How do you hold on to a protein surface where greasy side chains lie among charged ones? A binder has to cover the nonpolar part while leaving the charges either in water or beside a suitable partner. That is the problem at this site on the Holliday junction resolvase RecU, where methionines on a helix, aromatic rings on strands and a valine in a loop keep company with arginines and lysines.

Here is the target sequence: MRKAYSRSHANRGSGLERMIDMTNQQYRNKGVADVRKVPPPVKIMGQQGNQVTGYTQKGEWVDYVGIHNGRTIIFDAKETRETTRFPLSNVSRHQYSLLESWHQKGARAFLLVYFTKRHEVYVLSFERLQEAWKGYVGDGRKSIPYTEFHLHCDQVESEKGYVLHYLKHVGVTK

Our starting binder is a 70-residue miniprotein that meets the site with two helices: NSPLSGITEEEKRRLQRILDRLVEETFDELQAAFNAVPEDGENPEAEEMIKIAIKRLLVLNEMQQEVDAA

A model of the two together, with the target as the first chain:
Amino acid sequence: MRKAYSRSHANRGSGLERMIDMTNQQYRNKGVADVRKVPPPVKIMGQQGNQVTGYTQKGEWVDYVGIHNGRTIIFDAKETRETTRFPLSNVSRHQYSLLESWHQKGARAFLLVYFTKRHEVYVLSFERLQEAWKGYVGDGRKSIPYTEFHLHCDQVESEKGYVLHYLKHVGVTK
Amino acid sequence: NSPLSGITEEEKRRLQRILDRLVEETFDELQAAFNAVPEDGENPEAEEMIKIAIKRLLVLNEMQQEVDAA
Repeated sequence: MRKAYSRSHANRGSGLERMIDMTNQQYRNKGVADVRKVPPPVKIMGQQGNQVTGYTQKGEWVDYVGIHNGRTIIFDAKETRETTRFPLSNVSRHQYSLLESWHQKGARAFLLVYFTKRHEVYVLSFERLQEAWKGYVGDGRKSIPYTEFHLHCDQVESEKGYVLHYLKHVGVTK
Repeated sequence: NSPLSGITEEEKRRLQRILDRLVEETFDELQAAFNAVPEDGENPEAEEMIKIAIKRLLVLNEMQQEVDAA
């Protein structure tokens, strides 16, 4: 029986997560890949009887981990209301280090970047994130311009019945 | 400035109810089209409906952000 309880306004309004979840279900149902949403870590601050107080540690990990064709994939979904750039402050140093570490060990690491006012979703490869990050931690730019996404990144669209067929742009080998 | 700046709380609640309905109707349509695509074949009509639903959801998400900011 489907749960009939209400969805939060944030959940309904942030439809990207729902579309990724549907896509991941399609990948599992068709035997293409197994990609799971990772719950955020929680830092425990106290306990009173049967209740625990704490907060989520957003930015300590990534939203999604999975396997496609025997290769680990790891990624996070990011949004921006800006139309001309993606601020690198949206990626924590811990998230970057995690993506880098897994990339170095053979995983396919990337971001799904949603430009909300443009209604566009892109795959940002770890390689491109890494190049931008060198400038970010140095004296270079603090964002990736939209023109880099538009000209050099793959836009994620519906294809072959998949809701957001992002693996088309990630699962392709060298 | 938000396009919705200056609306009353009652107007904001009405817009929220409309958005909720449109989002859920669109996801229902998406689910139906998703179910109509066979695992080992094609259904171009259903695949087109999926594309339309996705574009609508992306727009509705922006509209939700505008309501939230009002």

All the structures we discuss come from a model, and each effect on binding is computed from them, not measured.

We begin with E47P, in the binder's second helix, and predicted affinity is lower. Glu47 rests against Gly161 in a target loop, whereas with proline the model cannot place the binder with confidence. Proline removes both a negative charge and a backbone hydrogen bond donor, and either could matter. The starting design remains the current lead.

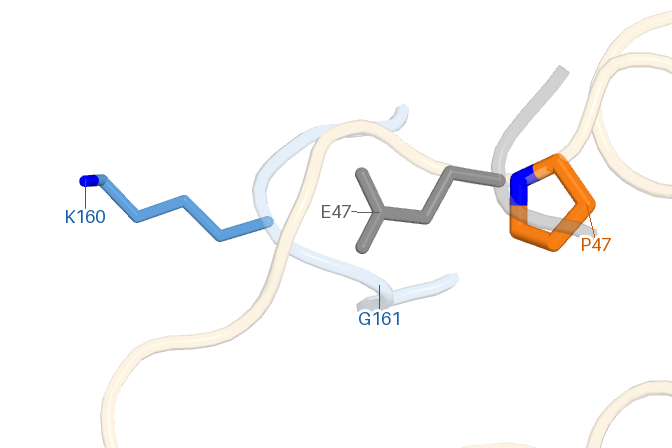
E47P is shown near target Lys160 and Gly161, with the old side chain in gray, the new one in orange and target residues in blue. These views use one predicted model apiece and draw its polar contacts as dashes; the text goes by what most predictions agree on, which may be fewer bonds.

E47Q, at the same position, is also predicted to be harmful. Again the contact with target Gly161 gives way to an uncertain binding arrangement. Glutamine suits a helix and is about the size of glutamate, so the simplest inference covering both substitutions is that the charge matters, perhaps because target Lys160 is nearby. We keep Glu47.

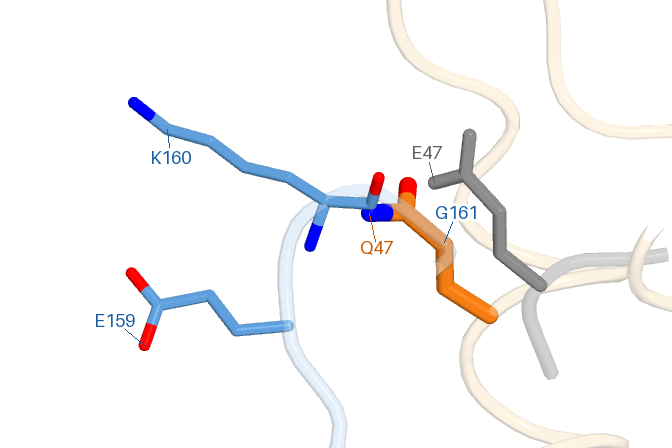
E47Q is shown beside target Glu159, Lys160 and Gly161.

Over on the first helix, F27Q lowers predicted affinity. The binder's Phe27 lies against target Arg18 and Met22, and the glutamine design has no reliable structure to compare. A flat ring suits methionine and the hydrocarbon stem of arginine, so a polar amide is probably a poor replacement. The current lead is unchanged.

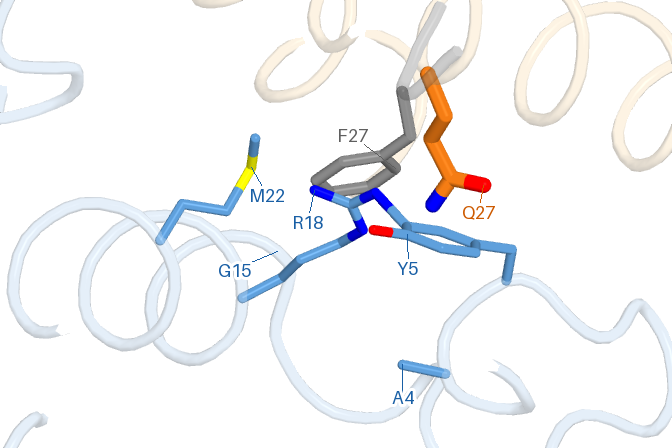
F27Q is shown with target Gly15, Arg18 and Met22.

Now take N61F, in the second helix: predicted affinity is much higher. The binder's Asn61 touches target Tyr114 and hydrogen bonds to it. Phenylalanine gives up that bond, stays against the tyrosine, and also reaches Gly15 and Met19 on the target helix. Glycine has no side chain, which plausibly leaves room for a ring to settle in. Covering this surface seems to outweigh the losses, which include the salt bridge from binder Glu24 to target Arg7 and the contact of binder Leu57 with target Met19. N61F becomes the current lead.

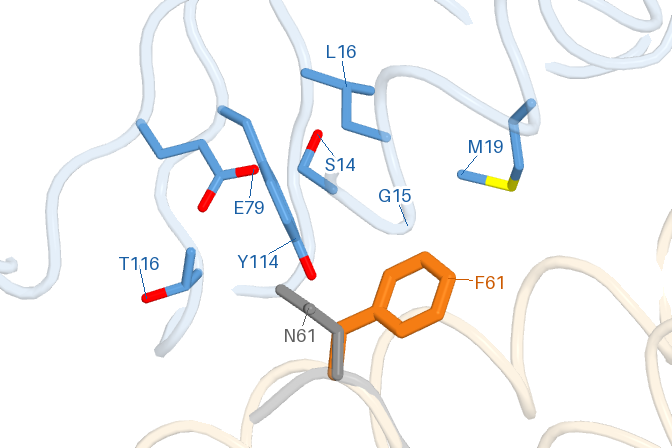
N61F is shown among target residues including Gly15, Met19 and Tyr114.

On that background, L58A is predicted to be very harmful. The binder's Leu58 nestles among target Met19, Tyr114 and His119, with a backbone hydrogen bond to the tyrosine. With alanine, no trustworthy complex emerges. Presumably a methyl group is too small to fill the space between the target's helix and strands, and we keep leucine.

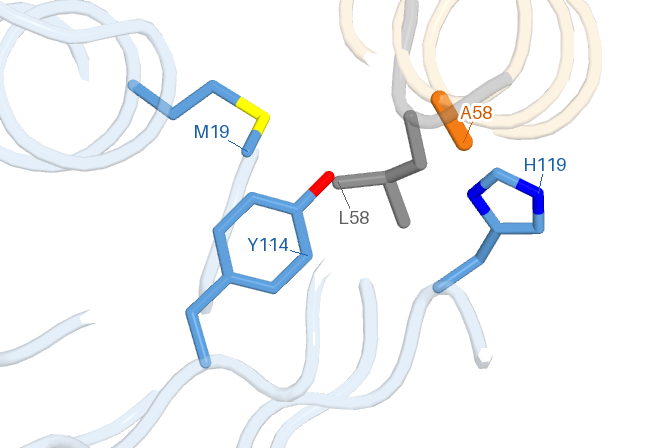
L58A is shown facing target Met19, Tyr114 and His119.

One helical turn away, I54V raises predicted affinity by a large margin. Valine is a carbon shorter than isoleucine, yet it touches the same target residues, Met19 and Val163. The differences appear elsewhere: binder Leu57 regains target Met19, binder Phe34 reaches target Gln25, and binder Pro38 makes a backbone hydrogen bond to target Lys30. The smaller side chain may let the whole binder seat better, though its own contacts do not explain the gain. The current lead is now N61F+I54V.

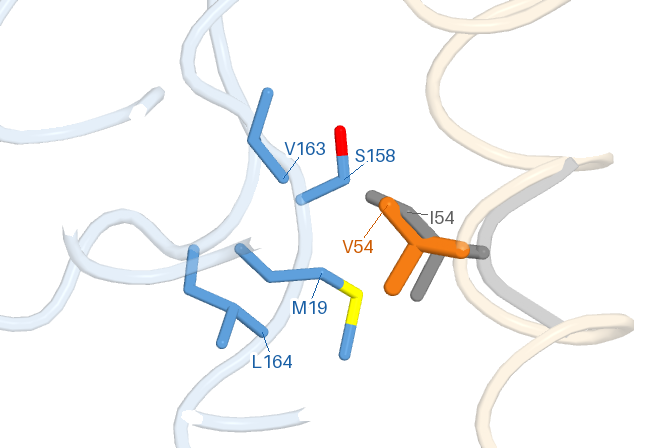
I54V is shown with target Met19, Ser158, Val163 and Leu164.

With L58F, predicted affinity is about the same. The ring keeps leucine's target partners, Met19, Tyr114 and His119, and adds Val121. But the backbone hydrogen bond goes, and binder Glu62 no longer lies against target Thr116 and His119. Gains and losses may cancel, and the substitution is not carried forward.

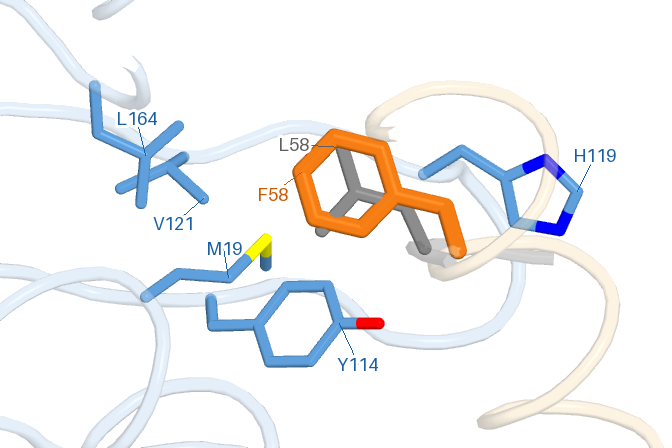
L58F is shown among target Met19, Tyr114, His119, Val121 and Leu164.

Back on the first helix, F27V is predicted to be harmful. In the current lead, Phe27 spans target Arg18, Met19 and Met22, while valine only grazes Arg18. Binder Phe34 also loses target Met22, and binder Val54 loses target Met19. Taken with the glutamine result, this suggests that the position needs a broad nonpolar face, so Phe27 stays.

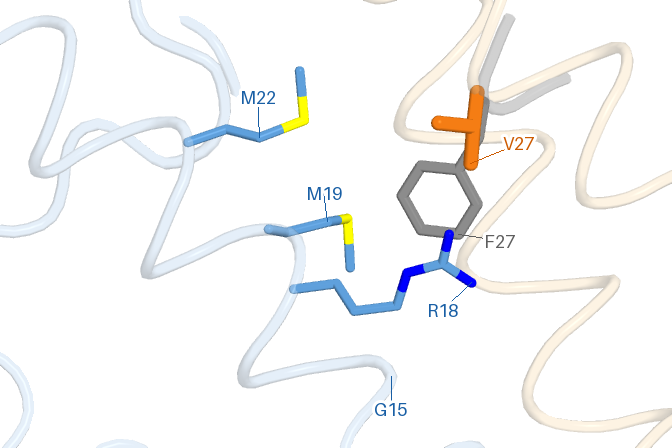
F27V is shown opposite target Gly15, Arg18, Met19 and Met22.

What about I50K? Predicted affinity is much lower. The binder's Ile50 covers Gly161 and Val163 in the target loop, but lysine leaves both and merely brushes target Ser158. Binder Glu47 comes away from target Lys160 and Gly161, while binder Phe34 shifts onto the loop. A likely reason is that a positive charge is costly to bury here, especially near a target lysine. We retain isoleucine.

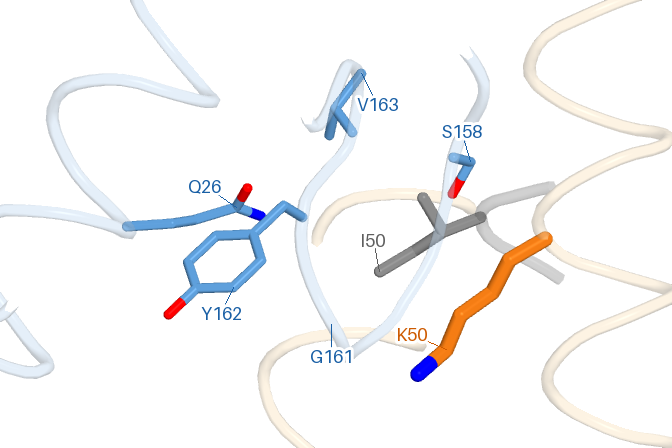
I50K is shown near target Ser158, Gly161, Tyr162 and Val163.

The design with I50T shows little change in predicted affinity. Threonine keeps target Gly161 and lets go of Val163, while binder Val54 picks up target Ser158. Binder Glu47 loses its Gly161 contact here too, so that contact alone seems dispensable. Threonine is uncharged and branched like isoleucine, which may be why it is tolerated where lysine is not. The current lead stands.

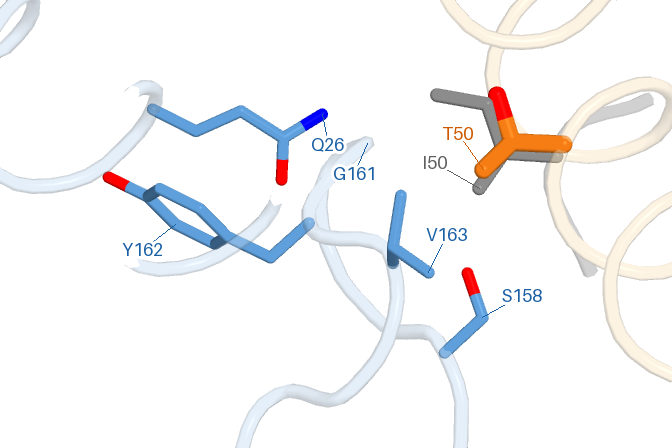
I50T is shown with target Gln26, Ser158, Gly161 and Val163.

F34V, in the first helix, is predicted to be helpful. Phenylalanine touches target Met22, Gln25 and Gln26, and valine keeps only Gln26. Binder Gln31 now meets target Met22, while the hydrogen bond from binder Pro38 to target Lys30 disappears. These contacts do not readily explain the improvement, although a bulky ring may be a poor fit beside the target's polar glutamines. We carry N61F+I54V+F34V forward as the current lead.

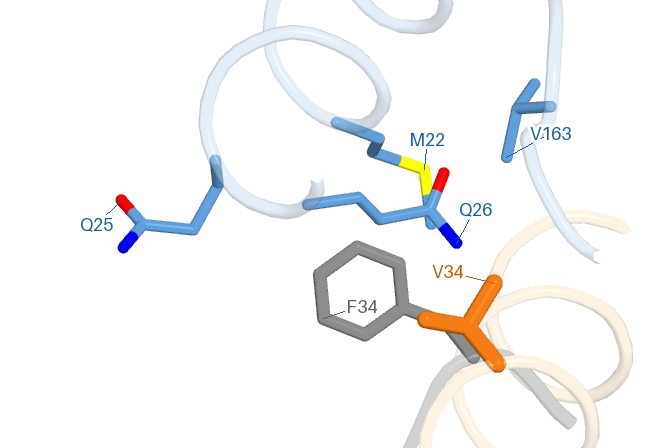
F34V is shown beside target Met22, Gln25, Gln26 and Val163.

D20Q leaves predicted affinity essentially where it is. In the starting design, Asp20 forms a salt bridge with target Arg12, but in the current lead it has no lasting partner, and neither does glutamine. There seems to be little for the charge to do, and we leave aspartate in place.

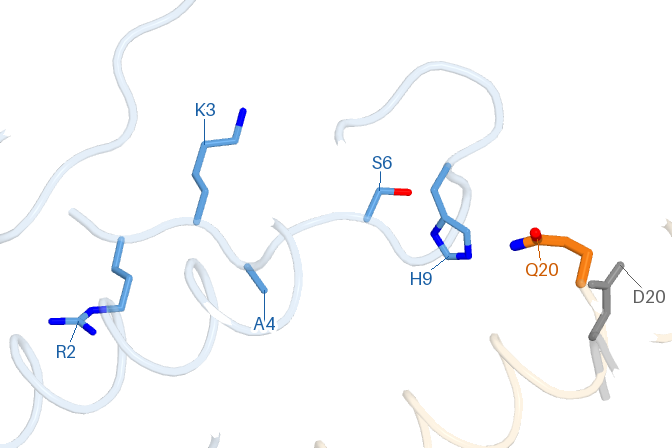
D20Q is shown with target Arg2, Lys3, Ala4, Ser6 and His9.

In the second helix, Q64N is predicted to be harmless, with no clear benefit. The binder's Gln64 makes no consistent contact, and the shorter asparagine only skims target Arg7. A salt bridge appears between binder Asp20 and that arginine, but such pairs often add little when water competes for them. We do not adopt the substitution.

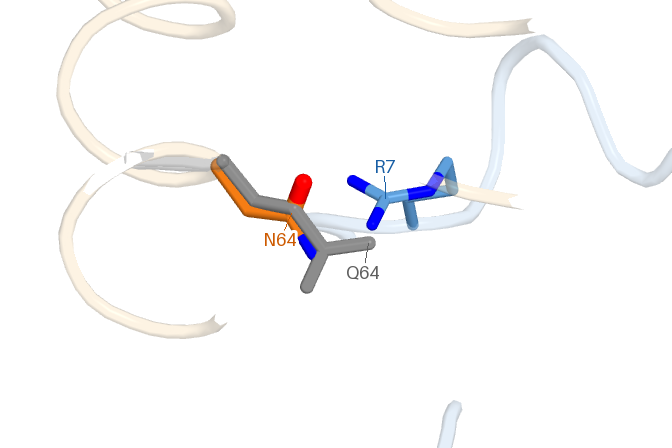
Q64N is shown near target Arg7.

For L58H, predicted affinity holds about level. Histidine loses leucine's contact with target Met19, but still lies against Tyr114 and His119 and hydrogen bonds to the tyrosine. Since leucine, phenylalanine and histidine are all tolerated and alanine is not, filling the space appears to matter more than being strictly nonpolar. The current lead keeps Leu58.

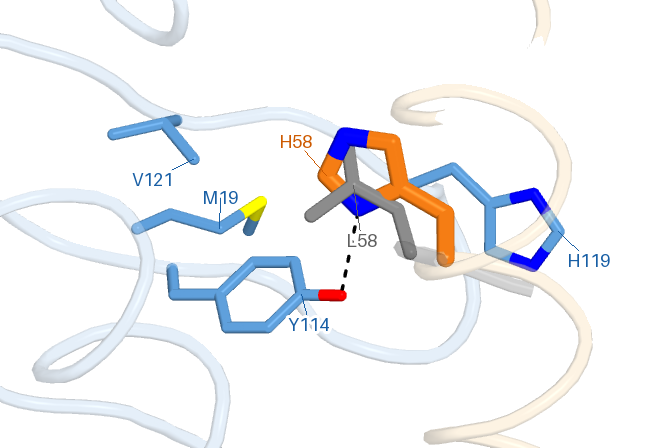
L58H is shown facing target Met19, Tyr114, His119 and Val121.

Next door, V59E makes no real difference to predicted affinity. Valine and glutamate both lean on target His119. This position probably sits at the rim, where a carboxylate can remain in water while the carbons behind it touch the ring. Valine stays.

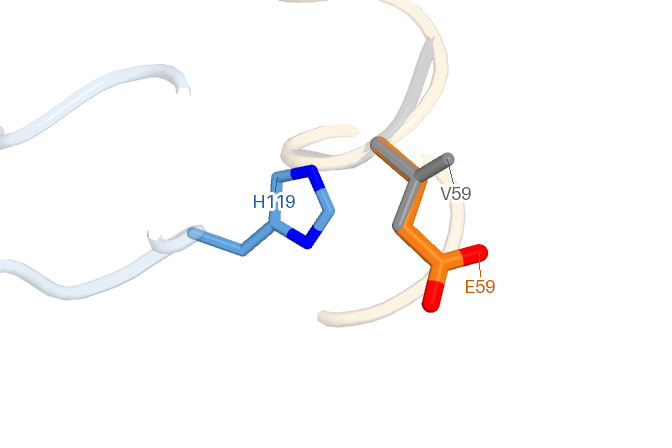
V59E is shown next to target His119.

L58F, this time in a binder that carries F34V, is again predicted to be neutral. As before, the ring adds target Val121 to leucine's partners and gives up the backbone hydrogen bond to target Tyr114, while binder Glu62 loses its contact with target Thr116. The extra bulk apparently fits without adding anything, and the current lead is unchanged.

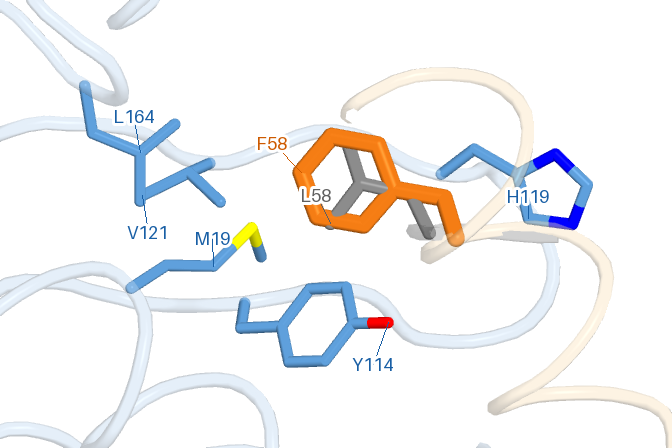
L58F is shown in the Val34 background with target Met19, Tyr114, His119, Val121 and Leu164.

The best design overall is therefore N61F+I54V+F34V. Its predicted affinity is much higher than that of the starting design, and its interface is modelled with confidence.

Here is its sequence: NSPLSGITEEEKRRLQRILDRLVEETFDELQAAVNAVPEDGENPEAEEMIKIAVKRLLVLFEMQQEVDAA

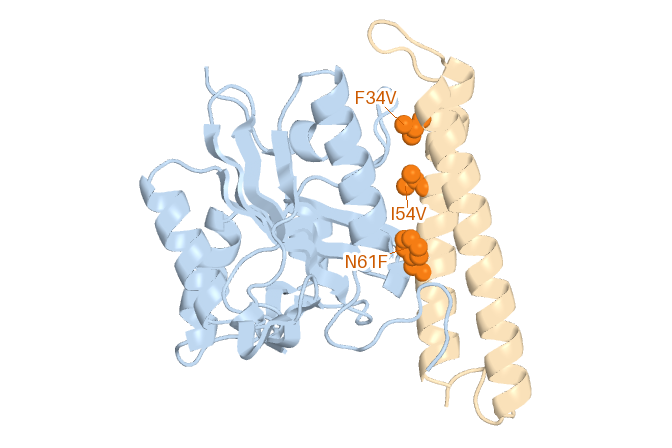
The whole final complex is shown with the target in pale blue, the binder in pale orange and the side chains of N61F+I54V+F34V as orange spheres.

So what does RecU want from a binder? The predictions favor a nonpolar core over target Met19, Met22, Tyr114 and Val163. On the binder, that means phenylalanine at 27 and 61, a side chain of at least leucine's bulk at 58, and compact valines at 54 and 34, with Leu30 and Leu57 completing the modelled patch. Facing the target loop, they favor glutamate at 47 and an uncharged, branched residue at 50.

Around that core, the model pairs binder Glu24 with target Arg18, binder Glu62 with target His119, binder Gln65 with target Glu79 and Thr116, and binder Glu66 with target Arg81 and Lys117, though no substitution tests these polar links. Binder positions 20, 59 and 64 tolerate the changes tried. The predictions advise against alanine at 58, lysine at 50, proline or glutamine at 47, and giving up the ring at 27. They favor matching size to each position, since a larger side chain is predicted to help at 61 and a smaller one at 54.